# Minibinder edits against an insect N-glycosylase/DNA lyase

The site on this N-glycosylase/DNA lyase from Neoptera posed a problem of mixed chemistry. Aromatic and aliphatic side chains lay among amides, histidines and charged groups, so a binder had to cover oily surface without stranding polar atoms. All structures and binding outcomes here were computed, and none was measured.

Target sequence, possibly a single domain: MVEKWFRLTCKREHLQLLGTLNGGQSFRWKFKEDDRSWIGVFSRHVWVLKQADDGISYQVYGSENGEEFYNNLLSDYFQLKLDLEQHFSEWSLKDPIFKEAANQFYGIRILKQDLVENIFSFICSSNNNISRITGMVEKLALLCGDKICEIDGCAYHAFPSVESLAKDNIENILKKEGFGYRAKYISESAKLIVKEGGNLWLDTLKKLPYEESKIKLMVLTGIGPKVADCICLMSLGHLQSIPVDTHVYQIARKFYMPNLPKRKTVTAKIYKEIGDYFRELYGPLAGWAHTVLFCADLKKFQNDENKQLT

Starting 63-residue minibinder: DDDDDFSAYYLMMRAYFAVFAVLKANPKVEDEAAKLFQKFKENGGSKEDLKELKKELKELLKR

Structure prediction before any mutation:
Amino acid sequence: MVEKWFRLTCKREHLQLLGTLNGGQSFRWKFKEDDRSWIGVFSRHVWVLKQADDGISYQVYGSENGEEFYNNLLSDYFQLKLDLEQHFSEWSLKDPIFKEAANQFYGIRILKQDLVENIFSFICSSNNNISRITGMVEKLALLCGDKICEIDGCAYHAFPSVESLAKDNIENILKKEGFGYRAKYISESAKLIVKEGGNLWLDTLKKLPYEESKIKLMVLTGIGPKVADCICLMSLGHLQSIPVDTHVYQIARKFYMPNLPKRKTVTAKIYKEIGDYFRELYGPLAGWAHTVLFCADLKKFQNDENKQLT
Amino acid sequence: DDDDDFSAYYLMMRAYFAVFAVLKANPKVEDEAAKLFQKFKENGGSKEDLKELKKELKELLKR
Repeated sequence: MVEKWFRLTCKREHLQLLGTLNGGQSFRWKFKEDDRSWIGVFSRHVWVLKQADDGISYQVYGSENGEEFYNNLLSDYFQLKLDLEQHFSEWSLKDPIFKEAANQFYGIRILKQDLVENIFSFICSSNNNISRITGMVEKLALLCGDKICEIDGCAYHAFPSVESLAKDNIENILKKEGFGYRAKYISESAKLIVKEGGNLWLDTLKKLPYEESKIKLMVLTGIGPKVADCICLMSLGHLQSIPVDTHVYQIARKFYMPNLPKRKTVTAKIYKEIGDYFRELYGPLAGWAHTVLFCADLKKFQNDENKQLT
Repeated sequence: DDDDDFSAYYLMMRAYFAVFAVLKANPKVEDEAAKLFQKFKENGGSKEDLKELKKELKELLKR
């Protein structure tokens, strides 16, 4: 409906669309090379965003509101009120490795995503590559989500409600669409949420402290500790959450926690010890520090990979 | 290793940080680095694709 261009003012080093919207956290964004814009869906709106020198220029479809309303939706989605510069300075003083990693950071934001979208997107992410996950998430929206609008002949859909995903025929439809074993996980998890109260269950989860939120998420089929921590970090506002994979374990053991036992797999005890260590080191935003630290391309992190090659 | 399979977020972020490190070192290769990043995504963005991307980025910096 709206073709007017709005403006969200922010420094380029505080928000880079390429690094933030490229996938991995949200799978609902596409880059259009023709006009160098990002098009995506959140908060039941379709957004067309362009990177500008002094912020973001954008169009939005799905309601008739003013620029301040839309700027608030974008600011919340990108978490722009978090003062990362102060936190990065504090973390760099405490941790020389973090200081080196922070030199590679440029405007990446952890998105504050819709809870239902985040849960089911990450069920799709298990044992899967980014290209397939993106296709599966788009198919969920197309098959089960409400249509918002059409732009240039393309239909855009909101992410499905949990009730839509809980319908009896959804598992069979998703199997036919190539979801494999994830079709059952999606169907069972959606049905459990609806059985336990639907929106009441979701609202309760949003208000729980971090540890209780994680436990509650893990009752869902297809959600283990690592996925639960990702959901806590990206949609529940638990910015202290530390997802731990094998890469995180190897770096933590080598550079931070030399007394950790050598294991082929990360046990539940080791998982918790690593998370607790980094929460103590970095504080309430440890999940943000963790993303910067463990995603950085540092030479000292590469030595473990070279040992595997020889 | 199956333990790394839900790490799509981390693989994408690690790829982006590797590209940004190259651009910080030599901004002139921006177009080439962007093409390598897009190739990483189109190939699926796997752990193996990330290794290849890093190799290609190192070769790009030698110029």

Each variant was built on the best design so far, called the baseline. Edits always refer to the binder.

## The binder's loops and helix flanks

The first variant combined F6R, F37L and G44W. Phe6 had no steady contact, Phe37 lay against target Leu18 and Asn22, and Gly44 shared a backbone hydrogen bond with target Ile130. The variant was expected to fall far short of the baseline in binding, and it could not be placed reliably. Lost aromatic packing or a crowded glycine site may have contributed.

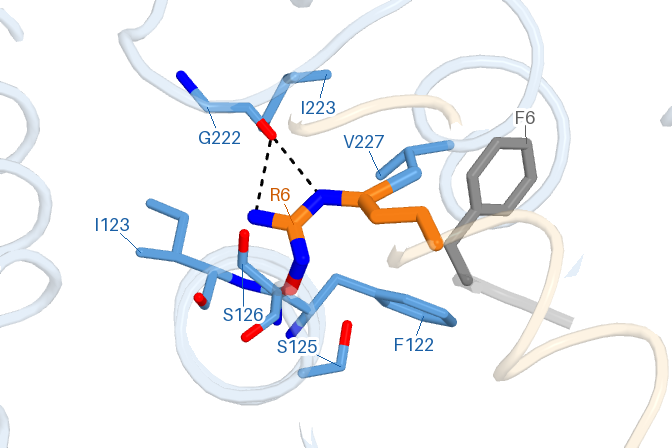
F6R near target Phe122, Ile123 and Val227, with the old side chain gray, the new one orange and target residues blue. These views use one predicted model apiece and draw its polar contacts as dashes; a bond that most other predictions lack is treated as absent in the text.

F6Y was paired with F20E, which replaced a ring resting on target Gln104, Phe105 and Tyr106. Swapping these in left a weaker predicted binder with no dependable pose. A carboxylate would plausibly suit that aromatic patch poorly.

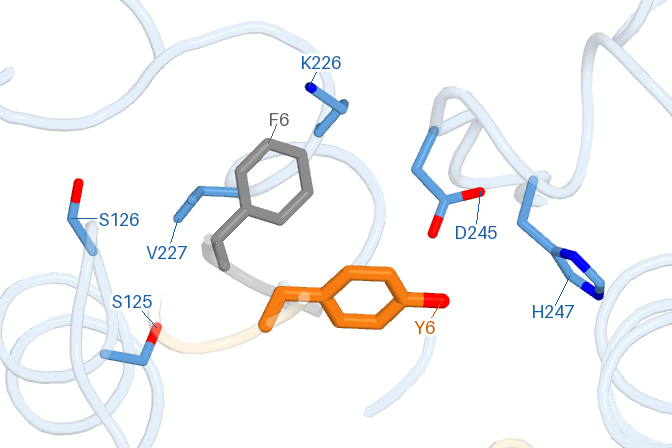
F6Y, overlaid on the earlier pose, near target Lys226, Asp245 and His247.

K41E reversed the charge of a lysine that only grazed target Asn22 and Ser131. With it present, the modelled hold loosened sharply and the binding position became uncertain. Such light contacts did not explain the loss, although the edit's effect on overall charge may have mattered.

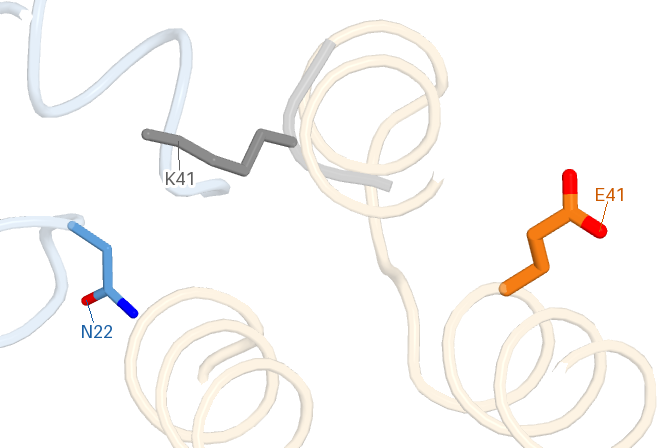
K41E, overlaid on the earlier pose, near target Asn22.

## The contact face of helix 1

Y9R and K24R came together. Tyr9 had nestled against target Gly24, Gln25, Met234 and Thr291, while Lys24 hydrogen-bonded to the backbone of target Asn103. Predicted affinity fell steeply, and no trustworthy pose emerged. Placing a charge in the tyrosine's partly nonpolar niche was a likely cost.

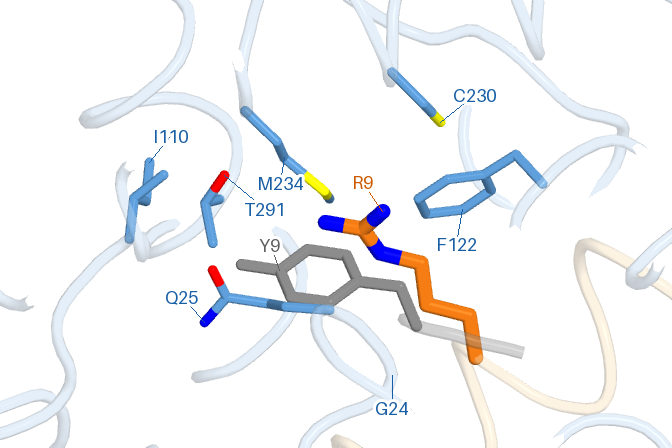
Y9R among target Gly24, Gln25, Met234 and Thr291.

Y9K removed the same tyrosine, this time alongside F6Y at the uncontacted loop position. The variant was expected to bind less well than the baseline. Its placement was also unresolved, consistent with a flexible cation being a poor substitute for the ring.

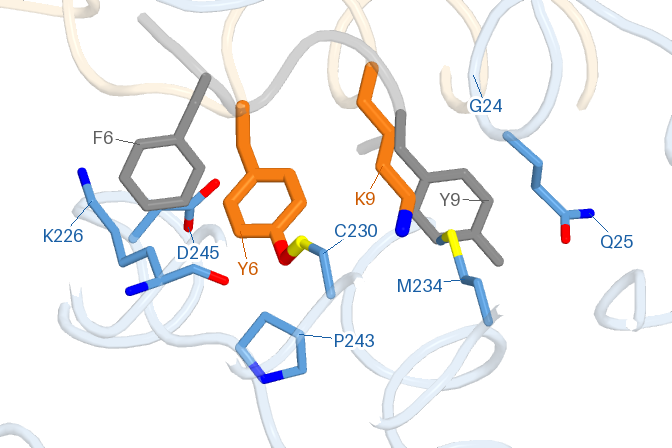
Y9K and F6Y near target Gln25, Lys226, Met234 and Asp245.

D1N altered a terminal residue with no lasting contact, and Y10F removed the hydroxyl from a tyrosine that hydrogen-bonded to target His290 and lay against it and Cys295. The swap left an about equally good predicted binder, and the baseline stayed. Asn1 remained free, Phe10 met target Asp245, Val248, His290 and Cys295, and binder Met13 lost target Ile108. The ring apparently mattered more than its hydroxyl.

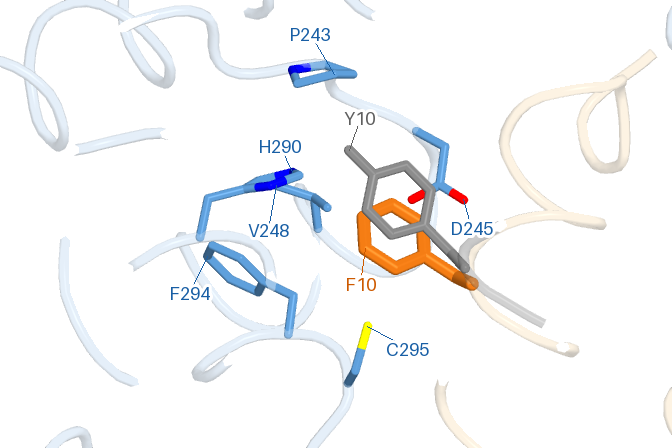
Y10F among target Asp245, Val248, His290 and Cys295.

M12L and F17M changed two nonpolar contacts. Met12 had covered target Asn22, Gly23, Gly24 and Ile130, and Phe17 had touched target Gln104, Phe105, Ile108, Val292, Cys295 and Ala296. With both edits, the computed grip loosened and the pose was uncertain. Branched leucine may have fitted poorly against the target's glycine loop.

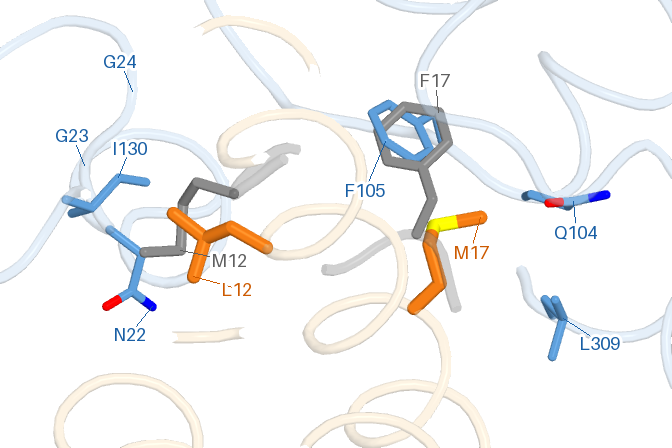
F17M and M12L near target Asn22, Gly23, Phe105 and Ile130.

D2S, at a position with no regular partner, accompanied Y9R and M12I, which displaced the two residues flanking target Gly24. Predicted affinity fell, with no reliable placement. This matched the earlier variants with a cation at position 9 or branching at 12, without separating the causes.

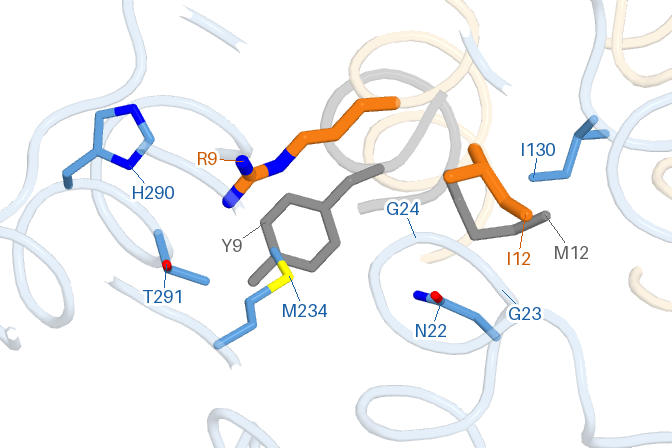
Y9R and M12I near target Gly24, Ile130, Met234 and Thr291.

R14W, Y16H and G44Q followed. Arg14 had touched target Cys295 and formed a salt bridge with Glu305, Tyr16 had rested on target Leu18, Gly19 and Ile108, and Gly44 had bonded to target Ile130. The variant was expected to trail the baseline, and its position was poorly defined. A smaller, more polar ring at 16 was one possible liability.

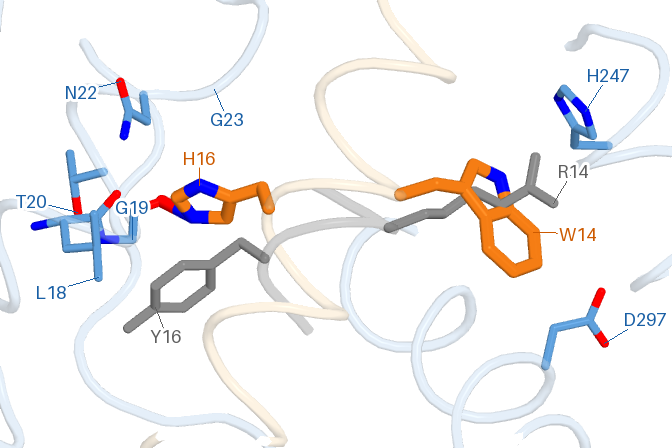
Y16H and R14W near target Leu18, Gly19, His247 and Asp297.

## The rim and the aromatic patch

K24Q, A34I and K54R were introduced together. Lys24 had bonded to the backbone of target Asn103, Ala34 had no steady partner, and Lys54 had paired with target Asp297. The swap gave a stronger predicted binder, which became the baseline. Gln24 brushed target Asn103 and Gln104, Ile34 reached target Phe31, and Arg54 kept the salt bridge while adding target Gln302. Binder Glu30 also paired with target Arg36. Broader engagement of the rim may have helped, but no edit was isolated.

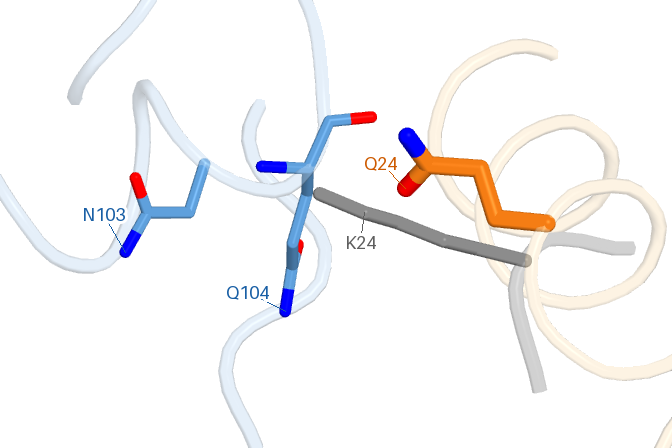
K24Q beside target Asn103 and Gln104.

Q24L replaced that lightly engaged glutamine, and E30W replaced the partner of target Arg36. With these present, the modelled hold slackened. Leu24 skimmed target Gln104, and Trp30 lay on target Phe31 and Arg36, while binder Tyr9, Tyr10 and Met13 each lost a contact. The new packing probably did not repay the lost salt bridge.

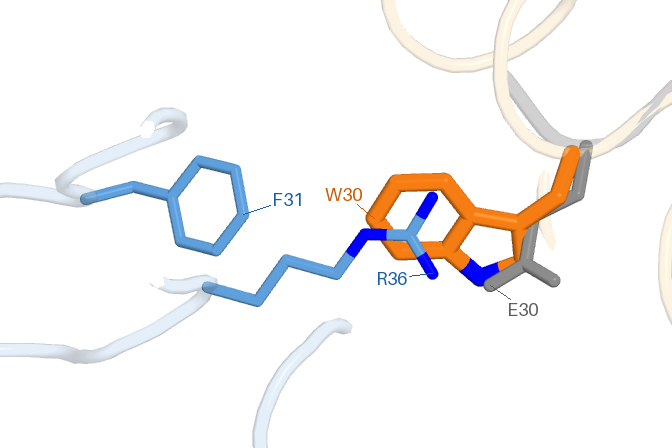
E30W beside target Phe31 and Arg36.

The next variant carried R14F, F20Y and Q38R. In the baseline, Arg14 hydrogen-bonded to target His247 and touched Cys295, Phe20 lay on target Gln104 and Phe105, and Gln38 grazed target Asn22, Phe31 and Glu33. Predicted affinity dropped. Phe14 met target His247, Phe294 and Cys295, Tyr20 met target Gln16, Phe105 and Ile108, and Arg38 formed a salt bridge with target Glu33. These contacts did not explain the decline, though both aromatics tried at 14 appeared in weaker variants.

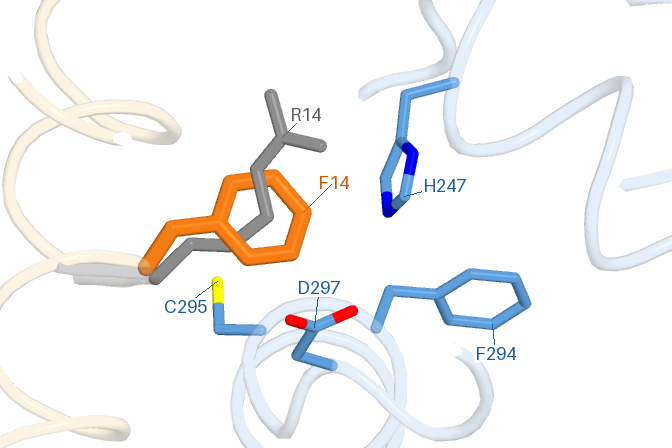
R14F near target His247, Phe294 and Cys295.

F17G and F20Q removed two rings, the first resting on target Phe105, Ile108, Cys295 and Ala296, the second on target Gln104 and Phe105. The variant was expected to surpass the baseline in binding and replaced it. Gly17 made only glancing contact with target Phe105 and Asp297, and Gln20 with target Gln104. Reduced bulk may have let the helix seat better, a benefit that methionine at 17 or charged glutamate at 20 need not have shared.

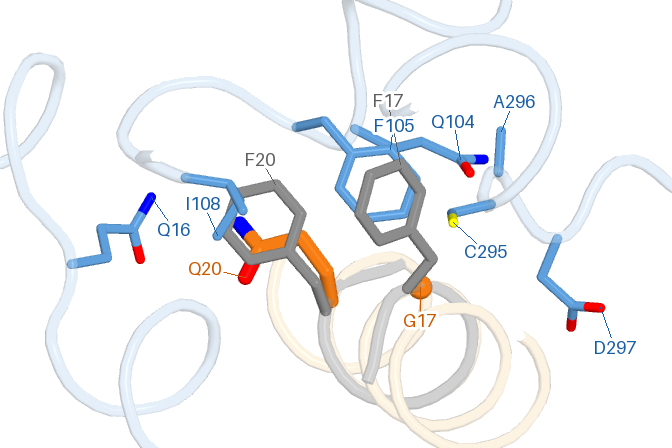
F17G and F20Q near target Gln104, Phe105, Ile108 and Cys295.

Q24W was combined with G44H. Gln24 now bonded to the backbone of target Asn103 and touched Gln104, while Gly44 retained its bond to target Ile130. The exchange left a weaker predicted binder. Trp24 moved onto target Tyr106 and His44 only brushed target Asn129, although binder Ser7 gained a hydrogen bond to target Asp245. Losing both bonds to the target's backbone probably outweighed that gain.

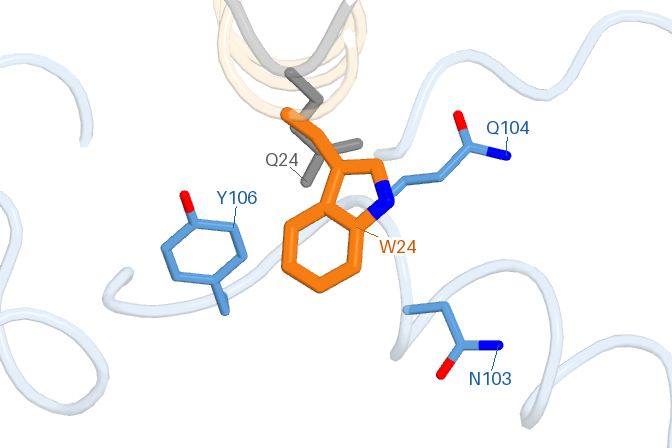
Q24W near target Asn103, Gln104 and Tyr106.

## The middle of helix 1 and neighboring helix 2

M12G and R14M replaced the methionine covering target Asn22, Gly23, Gly24 and Ile130 and the arginine touching target Cys295. With both present, the modelled hold tightened, and this became the baseline. The pose shifted, with Gly12 hydrogen-bonding through its backbone to target Asn22 and Met14 lying on target His247. Binder Asp5, Phe6 and Ser7 engaged target Lys226, Thr246 and Asp245, respectively. Binder Tyr10 lost target Cys295, Ile34 lost target Leu18, and Arg54 lost its salt bridge. Unlike leucine or isoleucine, glycine at 12 may have made room for this reseating.

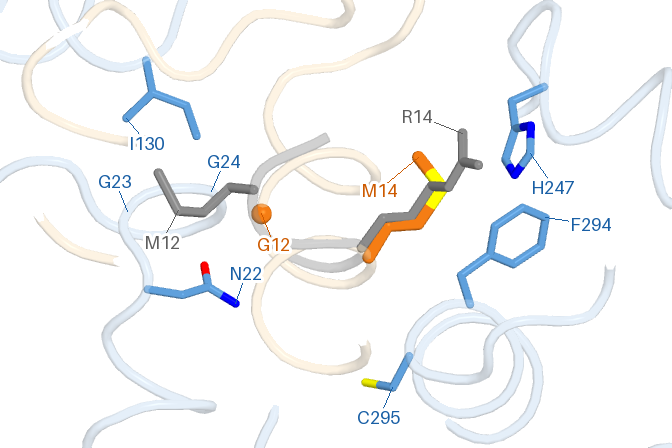
R14M and M12G near target Asn22, Gly23, His247 and Phe294.

K35R changed a lysine at the edge of target Glu33. Predicted affinity rose, and the edit was kept. Arg35 itself remained marginal to that glutamate, but binder Met13 gained target Phe294 and Ile34 regained target Leu18, while Gly12 lost its hydrogen bond. The benefit therefore seemed indirect.

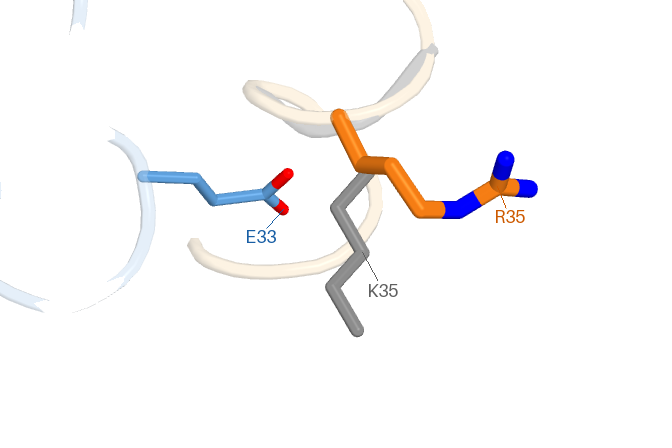
K35R beside target Glu33.

R35K reversed that edit beside target Glu33, together with F40L at a ring that skimmed target Ile130. The variant was expected to fall short of the baseline. Lys35 still grazed the glutamate, and Leu40 had no steady contact. Binder Asp5 gained a backbone hydrogen bond to target Thr246 and Met13 reached target Gln25, but Phe6 left Thr246. Reverting position 35 could account for the decline, leaving the role of F40L unclear.

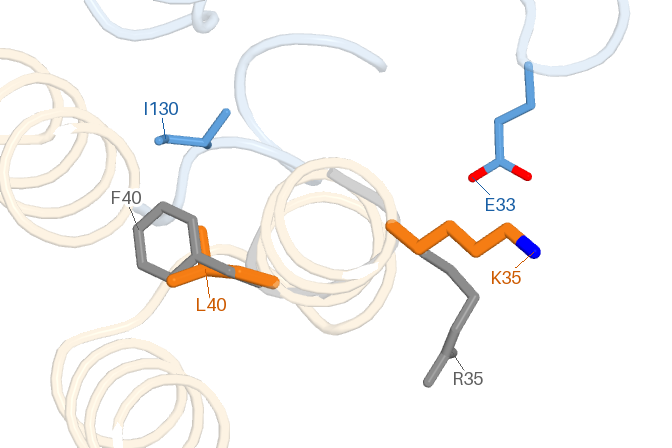
R35K and F40L near target Glu33 and Ile130.

## The preferred interface

The best design carried M12G, R14M, F17G, F20Q, K24Q, A34I, K35R and K54R. It was predicted to bind far better than the start, with a confidently modelled interface.

Final sequence: DDDDDFSAYYLGMMAYGAVQAVLQANPKVEDEAIRLFQKFKENGGSKEDLKELRKELKELLKR

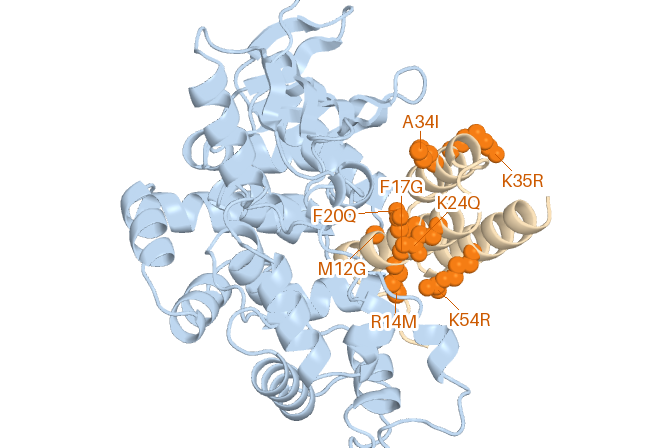
The final complex, with the target pale blue, the binder pale orange and side chains that differ from the start as orange spheres.

The predictions favored an aromatic and nonpolar core on helix 1. Binder Tyr9 met target Leu233, Met234 and Thr291, a ring at 10 met target His290 and Phe294, Met13 and Met14 shared target Phe294, and Tyr16 covered target Leu18 and Phe105. Glycine at 12 and 17 and neutral glutamine at 20 and 24 accompanied this core.

Around it, the models favored binder Ile34 and Phe37 against target Leu18, arginine at 35, and Gly44 bonding to the backbone of target Ile130 and Ser131. Binder Glu30 and Asp31 paired with target Arg36, Asp5 with target Lys226, and Ser7 hydrogen-bonded to target Asp245.

The clearest edit to avoid was K41E. On evidence from combined edits only, the predictions also disfavored cations at 9, branched side chains at 12, aromatics at 14, loss of the acid at 30, and larger residues in place of Gly44.